The surface this nanobody covers is mostly a stretch of β-strands, with neighbouring loops, on a RusA family crossover junction endodeoxyribonuclease from Desulfovibrionaceae. Every structure here, and every verdict on whether binding rises, falls or holds, comes from computation rather than measurement.

The target: MISFVLNTIPTAQARARHSVVNGHSMTFKSDAQRANEATLDALLAPHAPAAPLNGGIVLEFVAVFPPPKSASKKVRTAMLRGEPHTKKPDLDNLAKQIKDAMTRLQFWHDDRQVMRIVCEKRYGEVGRWEVCVRGTREGETI

The starting nanobody: QVQLVESGGGLVQPGRSLRLSCAASGYTGIFAFMAWYRQAPGKQRELVASIFVAGTTDYADSVKGRFTISRDNGKNTVYLQMNSLKPEDTAVYYCNVNLYDYWGQGTQVTVSS

This is the structural model for those sequences.
């Protein structure tokens, strides 16, 4: 089992921008997306295993968001008392962001090994990721 | 097979305390996510408290300041200290590990005069 906290406000992968240049479809990332990936990769790198994990993998995470700076004191208080996080970013995009970053850092050989993702997003005072990576039967006894 | 066994429930008067324990068997690792849920009759199951392996905790607003979640990783055990109990705390309490993967059978807590 690999488990850790990333002390950064979670970001979701933005949908790739699509344009046509000289009759060809092109996909590109914004400068903001590149910066978010670089930050995430730097924070993840110390947690990467010495060798990529083998076999089936379960990825578990919680994405914790602080209340928006623009939120009223009343709204902030409600969020920090357990109001569900029903705003952007979308949870599936958060899952893609962290999984793609861990794939770049060779936590596994191929992201197809991730056969299960269990995740949620919530409010909290400090923006963070709480992440666990385990084998599908790691620690279980017959 | 992973099995979770809750203990420490019972019938108590308002203002008293109980300590719930949930011990895991069939697992030699450390659970990353441990939590307590409760379900009162006719209500949906709700999160009471959660604890991550690194020690970060979250609480339902209705129990904050009265309940404390803790864990013993060496024993694969999660605890819920419940102080200043109220009739509204009456429910079946369930332990959960690995974000809904494994559930205990539940322990009844009843708070009445």
């Amino acid at each position: 089992m690999i488990s850790f906290v990333l002390n950064t406000i979670p970001t979701a992968q933005a949908r790739a921008r699509h344009s046509v240049v000289n009759g060809h479809s092109m996909t590109f990332k914004s400068d903001a997306q590149r910066a978010n990936e670089a930050t995430l990769d730097a924070l993840l790198a110390p947690h990467a295993p010495a060798a990529p994990l083998n076999g089936g993998i379960v990825l578990e995470f919680v994405a914790v968001f602080p209340p928006p700076k623009s939120a009223s004191k009343k709204v902030r208080t409600a969020m920090l008392r357990g109001e569900p996080h029903t705003k952007k970013p979308d949870l599936d995009n958060l899952a893609k962001q962290i999984k793609d970053a861990m794939t770049r850092l060779q936590f596994w050989h191929d992201d197809r090994q991730v056969m299960r993702i269990v995740c949620e997003k919530r409010y909290g005072e400090v923006g963070r990721w709480e992440v666990c990576v385990r084998g599908t039967r790691e620690g279980e006894t017959i | 097979q992973v099995q979770l066994v809750e203990s420490g429930g019972g019938l108590v008067q308002p203002g008293r305390s109980l300590r719930l324990s949930c011990a895991a068997s069939g697992y030699t690792g450390i659970f990353a996510f441990m939590a307590w849920y409760r379900q009162a009759p006719g209500k949906q199951r709700e999160l009471v408290a959660s604890i991550f392996v690194a020690g970060t905790t979250d609480y339902a607003d209705s129990v904050k300041g009265r309940f404390t979640i803790s864990r013993d990783n060496g024993k694969n055990t999660v605890y819920l200290q419940m102080n200043s109990l109220k009739p509204e705390d009456t429910a079946v309490y369930y332990c959960n590990v690995n974000l809904y993967d494994y559930w205990g059978q539940g322990t009844q807590v009843t708070v009445s005069s």

Numbering runs sequentially along each chain, not by an antibody scheme. Each variant is built on the best design so far, the parent, and compared with it.

Is the variant with Thr28→Asp and Gly29→Glu, both in CDR1, predicted to be a weaker or stronger partner for the target?

Result: Much stronger, the prediction says, and it becomes the parent. Binder Thr28 hydrogen-bonds to target Gly139, whereas Asp28 holds no lasting contact. But where Gly29 only grazes Gly139, Glu29 forms a salt bridge with target Arg137. Binder Ile30 and Phe31 also engage that arginine, and framework Leu47 gains a backbone hydrogen bond to target Arg81. These gains seem to outweigh the lost contacts with the target's tail, though neither mutation can be credited alone.

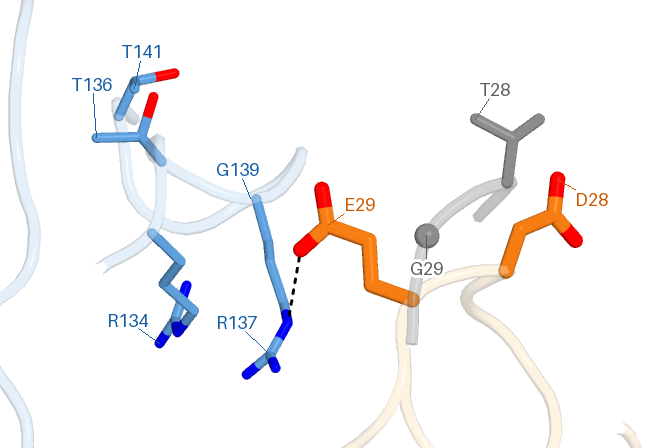
Thr28→Asp and Gly29→Glu near target Arg137 and Gly139, with old side chains gray, new ones orange and target residues blue. The close-ups each come from a single predicted structure, whose polar contacts are dashed; the discussion ignores those that don't recur across predictions.

Is the variant with Glu29→Phe in CDR1 and Ala54→Gly in CDR2 predicted to bind more weakly than the parent or more strongly?

Result: Far more weakly, most likely. No reliable placement emerges. Phenylalanine cannot replace the salt bridge to target Arg137, a likelier cause than the loss of binder Ala54's faint touch on target Val5.

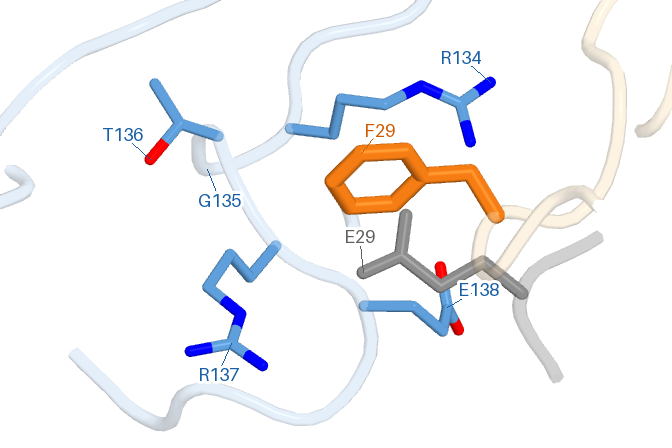
Glu29→Phe near target Arg134 and Arg137.

Does Thr56→Ser, in CDR2, raise predicted binding?

Result: It does, greatly, and is carried forward. Serine keeps threonine's contact with target Arg128 and adds a hydrogen bond to target Glu130, while binder Ala54 settles against target Phe4. A hydroxyl suits a neighbouring carboxylate, but threonine has one too, so the size of the gain is hard to explain.

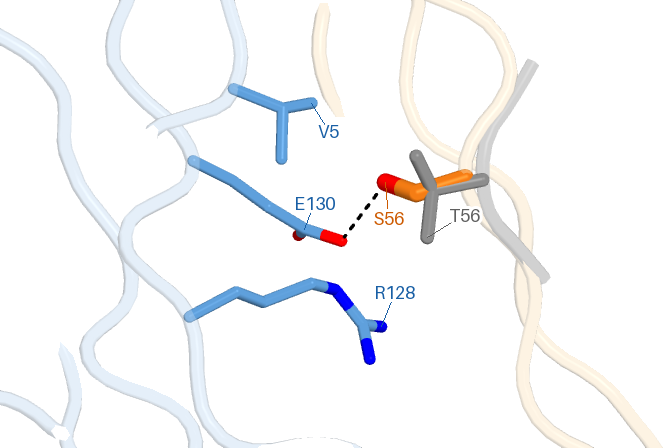
Thr56→Ser beside target Val5, Arg128 and Glu130.

Would adopting Asn98→Pro and Asp101→Asn, in CDR3, improve our hit?

Result: Yes, a predicted improvement, and both mutations join the parent. Binder position 98 goes from brushing target Glu60 to brushing Glu120, position 101 has no persistent partner before or after, and binder Phe33 leaves Glu60. The contacts do not explain the gain. Proline may stiffen the loop, or shedding a negative charge may suit this acidic patch.

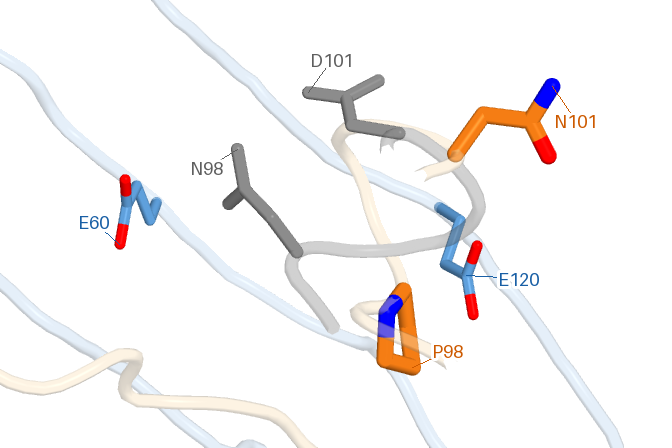
Asn98→Pro and Asp101→Asn with target Glu60 and Glu120.

Should Pro98→Ala with Leu99→Ser, in CDR3, count as a predicted gain-of-binding variant?

Result: No, it is predicted to lose binding. Position 98 still just skims target Glu120. Binder Leu99 lies across target Val62, Val118, Cys119 and Glu120, whereas serine only hydrogen-bonds to Glu120. Polar bonds seem a poor trade for hydrophobic cover, although losing proline may contribute.

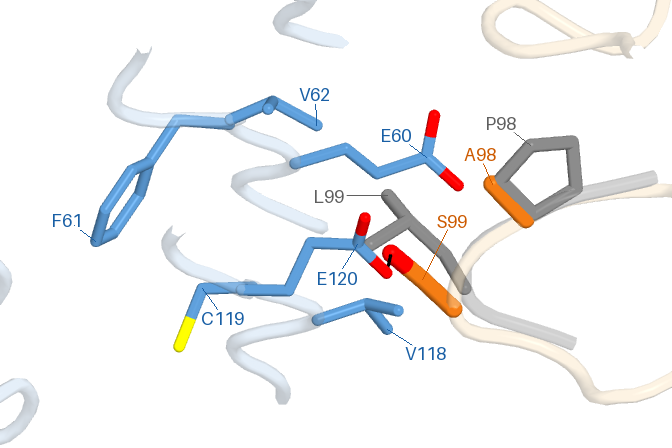
Pro98→Ala and Leu99→Ser with target Val62, Val118 and Glu120.

Is Phe52→Trp, in CDR2, expected to make a weaker or stronger partner?

Result: Much weaker, the model suggests. Binder Phe52 nestles among target Phe4, Val5, Glu130 and Val131. Tryptophan instead meets target Glu60, Phe61 and Val62, and the nanobody shifts, costing binder Phe33 and Ser56 some of their contacts. The larger ring probably does not fit the original site.

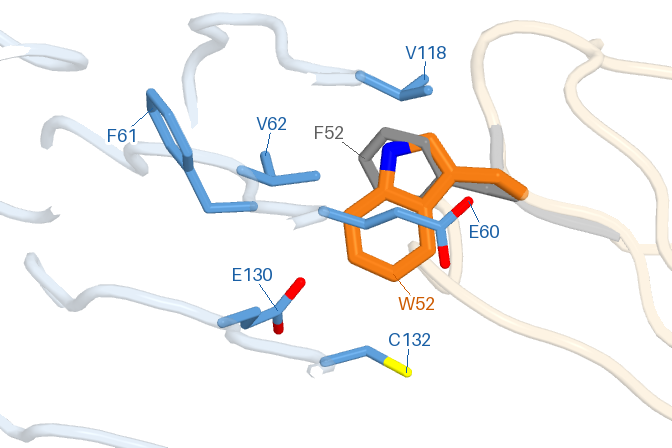
Phe52→Trp near target Glu60, Phe61 and Val62, with the parent laid onto the variant's pose.

Would the variant with Glu29→Asp, in CDR1, be expected to bind more weakly or more strongly?

Result: Probably neither; the two are predicted to be roughly equal, and Glu29 stays. The shorter acid trades the salt bridge with target Arg137 for one with Arg134. With two arginines available, charge appears to matter more than reach.

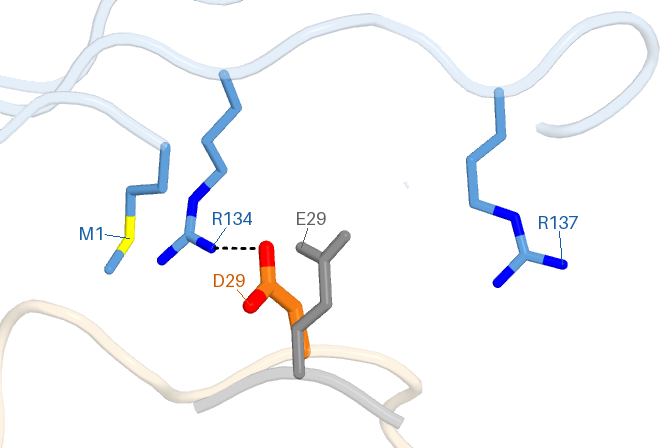
Glu29→Asp with target Arg134 and Arg137.

Do Asp58→Glu in CDR2 and Tyr100→Thr in CDR3 raise predicted binding?

Result: They don't; they lower it sharply, leaving no trustworthy complex. Binder Asp58 forms salt bridges with target Arg122 and Arg128 and hydrogen-bonds to the Glu125 backbone. Binder Tyr100 rests on target Val118 and hydrogen-bonds to Glu60 and Arg134. Glutamate may overreach, threonine may fall short, or both.

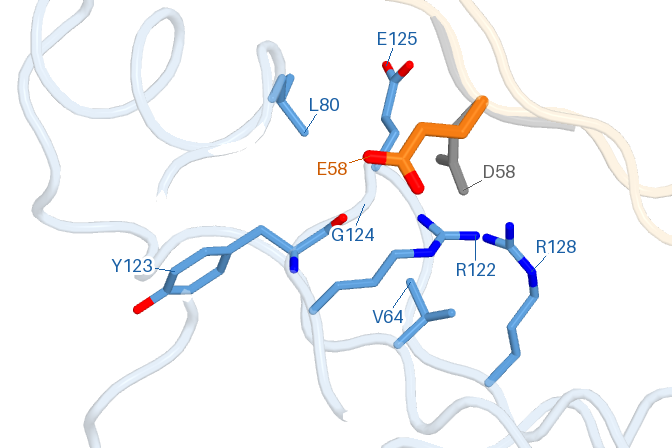
Asp58→Glu laid onto the parent's pose, near target Arg122, Glu125 and Arg128.

Would switching to Ile30→Ser in CDR1 and Leu99→Lys in CDR3 improve our hit?

Result: No, a large predicted setback. The variant finds no convincing position. Binder Ile30 leans on target Met1 and Leu99 covers two target valines, so both mutations put polar groups where hydrophobic ones seem to belong.

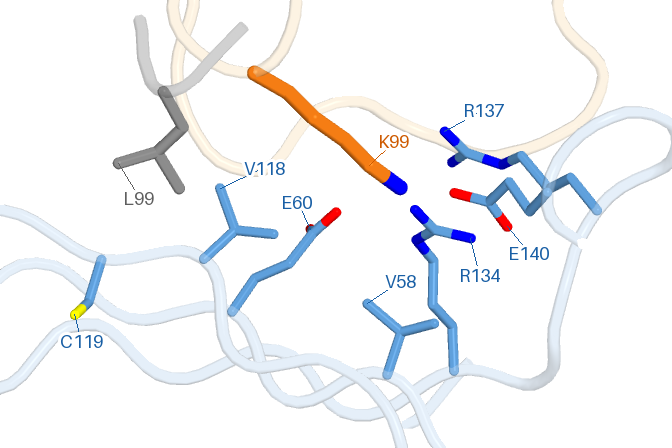
Leu99→Lys laid onto the parent's pose, near target Glu60, Val118 and Cys119.

Is Phe52→Val with Asp58→Arg, both in CDR2, a predicted gain-of-binding variant?

Result: No, computed binding falls steeply, and the docking becomes uncertain. Valine probably underfills the site beside target Phe4 and Val131, while arginine brings positive charge toward target Arg122 and Arg128. Either could be enough.

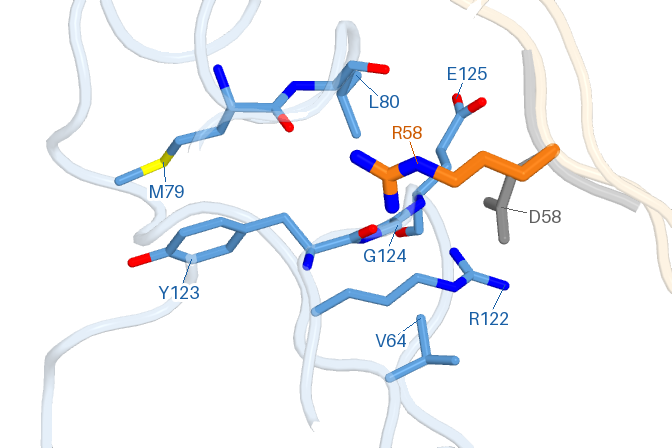
Asp58→Arg laid onto the parent's pose, near target Arg122 and Glu125.

Is the variant with Phe33→Pro in CDR1 and Ser50→Ala in CDR2 modelled as a weaker or stronger partner?

Result: Far weaker in the prediction, with no dependable arrangement. Binder Phe33 covers target Phe61, Val62 and Glu130, while Ser50 scarcely reaches target Arg122. Proline is the likelier cause, since it removes a broad ring and constrains the backbone.

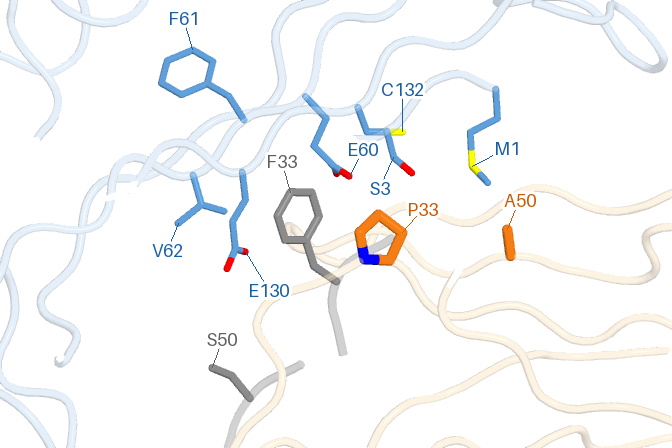
Phe33→Pro and Ser50→Ala with target Phe61, Val62 and Glu130.

Is the variant with Ile30→Gly in CDR1 and Ser50→Asp in CDR2 predicted to bind more weakly or more strongly?

Result: Much more weakly, we expect. The nanobody docks another way: binder position 30 leaves target Met1 for a backbone hydrogen bond to Arg122, and Asp50 pairs with target Arg134 instead of nearby Arg122. A new salt bridge apparently does not repay the loss of the original fit.

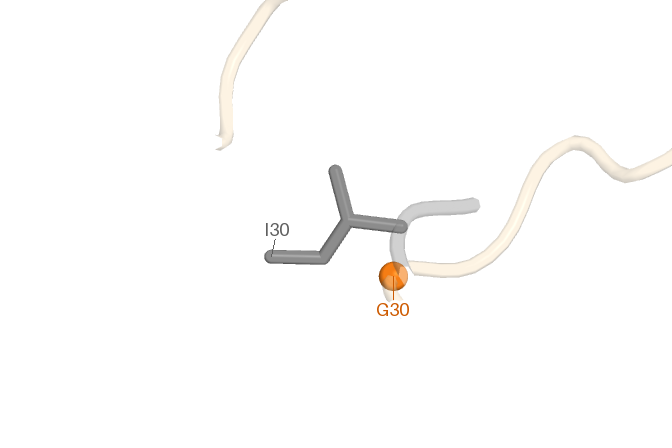
Ile30→Gly with the parent laid onto the variant's pose, and no target residue close enough to draw.

Do Ala32→Phe in CDR1 and Phe52→Arg in CDR2 raise predicted binding?

Result: They don't; it drops heavily, and no placement is credible. Binder Ala32 sits against target Cys132, perhaps with no room for a ring. Arginine at 52 also puts a charge into a largely hydrophobic site.

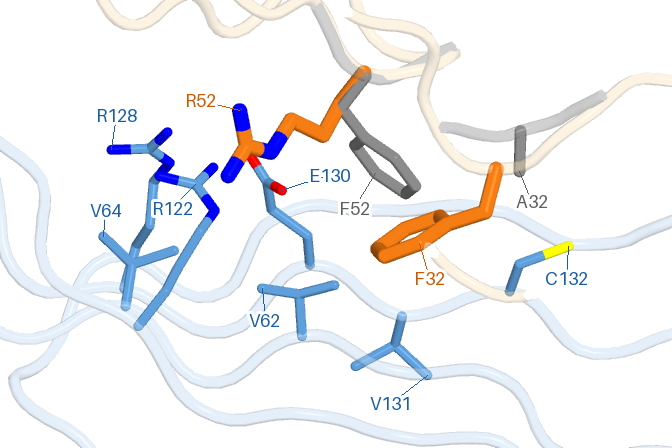
Ala32→Phe and Phe52→Arg laid onto the parent's pose, near target Glu130, Val131 and Cys132.

Would swapping the parent for Asp58→Gln, in CDR2, improve our hit?

Result: No, a predicted setback. Glutamine still touches target Gly124 and hydrogen-bonds to the backbone of target Leu80 and Tyr123, but both salt bridges vanish. Framework Ala60 and Asp61 also lose contacts with a target helix. Neutral hydrogen bonds seem only a partial substitute for charge.

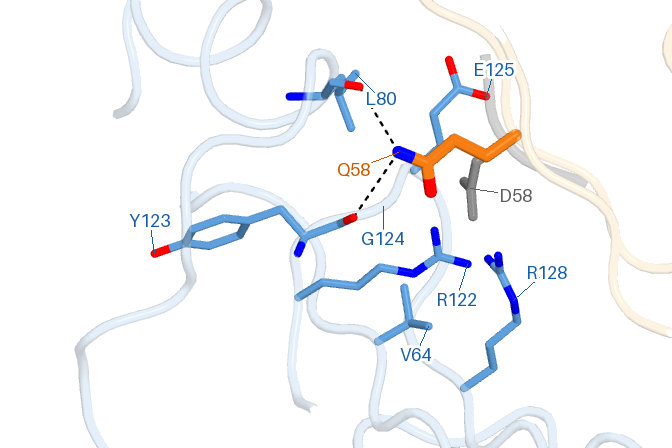
Asp58→Gln among target Leu80, Arg122, Tyr123 and Arg128.

Should Asp58→Val, in CDR2, count as a predicted gain-of-binding variant?

Result: No, it loses a great deal of predicted binding. The nanobody relocates, putting Val58 against target Met1, Arg134 and Glu138. Valine offers target Arg122 and Arg128 neither charge nor hydrogen bonds, which suggests that aspartate helps fix the orientation.

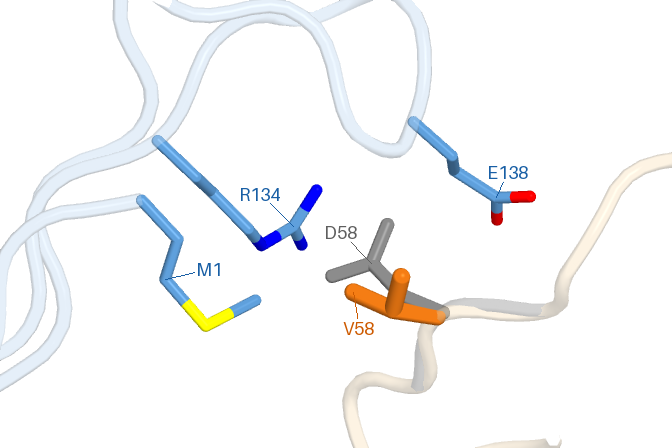
Asp58→Val near target Met1, Arg134 and Glu138, with the parent laid onto the variant's pose.

Is Leu99→Asp, in CDR3, expected to make a weaker or stronger partner?

Result: Much weaker, by the calculation. In an altered binding mode, Asp99 lies by target Phe4 and Val5, bonding to the Phe4 backbone but close to the like charge of Glu130. Leucine's site, hydrophobic and edged by target Glu120, plausibly disfavors an acid on both grounds.

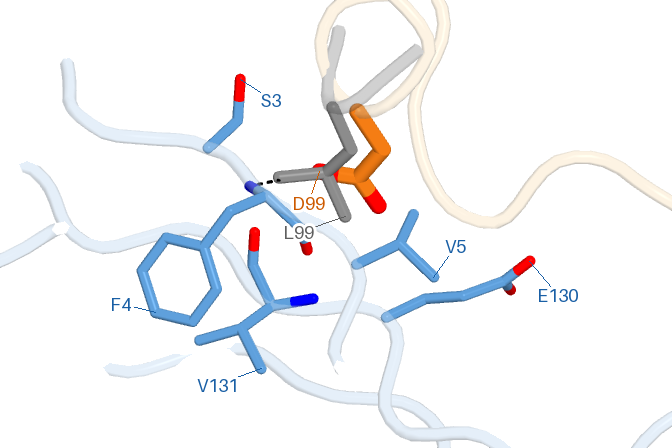
Leu99→Asp near target Phe4, Val5 and Glu130, with the parent laid onto the variant's pose.

Would the variant with Ser50→Glu in CDR2 and Tyr100→Phe in CDR3 be expected to bind more weakly or more strongly?

Result: Far more weakly, most likely, and the model cannot place it reliably. Phenylalanine lacks the hydroxyl that lets tyrosine bond to target Glu60 and Arg134. Glutamate may also crowd the space by target Arg122, so the cause stays open.

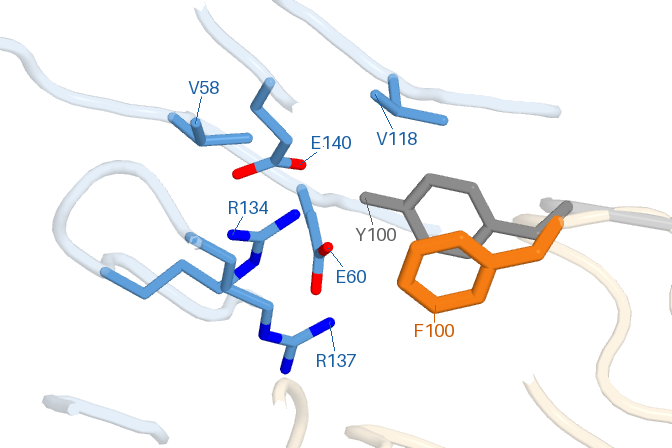
Tyr100→Phe laid onto the parent's pose, near target Glu60, Val118 and Arg134.

Does Ser56→Thr, in CDR2, raise predicted binding?

Result: It doesn't; computed binding is about flat, and serine stays. Threonine now keeps both the target Arg128 contact and the Glu130 hydrogen bond, and also touches Val5. Serine's earlier advantage does not recur with the altered CDR3, so the bond may matter more than which residue makes it.

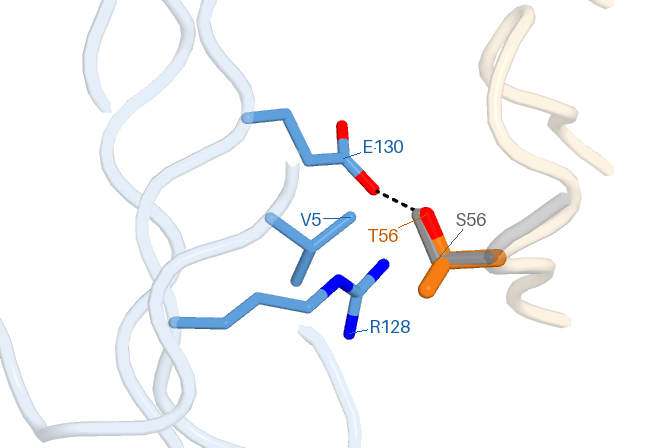
Ser56→Thr beside target Val5, Arg128 and Glu130.

The best design carries Thr28→Asp, Gly29→Glu, Thr56→Ser, Asn98→Pro and Asp101→Asn. Its interface is modelled with confidence, and it is predicted to bind far better than the start.

Its sequence: QVQLVESGGGLVQPGRSLRLSCAASGYDEIFAFMAWYRQAPGKQRELVASIFVAGSTDYADSVKGRFTISRDNGKNTVYLQMNSLKPEDTAVYYCNVPLYNYWGQGTQVTVSS

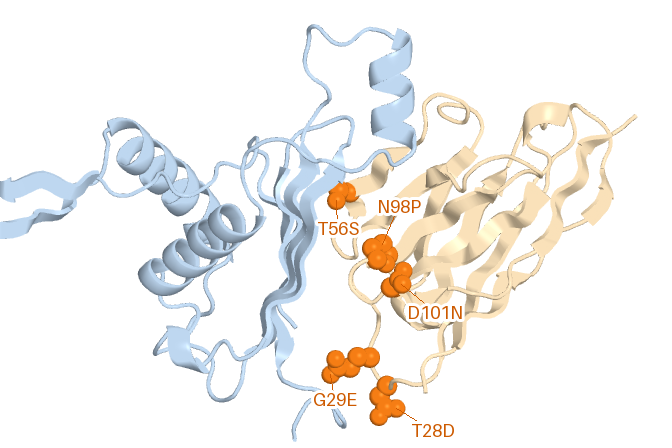
The final complex, with the target pale blue, the binder pale orange and side chains that differ from the start as orange spheres.

What, then, does this target want? The predictions favor hydrophobic cover over its strands: binder Phe52 by target Phe4 and Val131, and Leu99 over target Val62 and Val118. Binder Ile30, a small Ala32, aromatic Phe33 and hydrogen-bonding Tyr100 also look worth keeping, though each was changed only in a pair.

Around that core, they favor acids facing the target's arginines: aspartate at binder position 58 for Arg122 and Arg128, and either acid at 29 for Arg137 or Arg134. A small hydroxyl residue at 56 suits target Glu130, and Pro98 with Asn101 is favored as a pair. Framework contacts with target Arg76, Arg81 and Glu125 extend the modelled interface.

The predictions argue against resizing Phe52, making position 99 polar or charged, and removing the charge at 58, even when the replacement makes new contacts.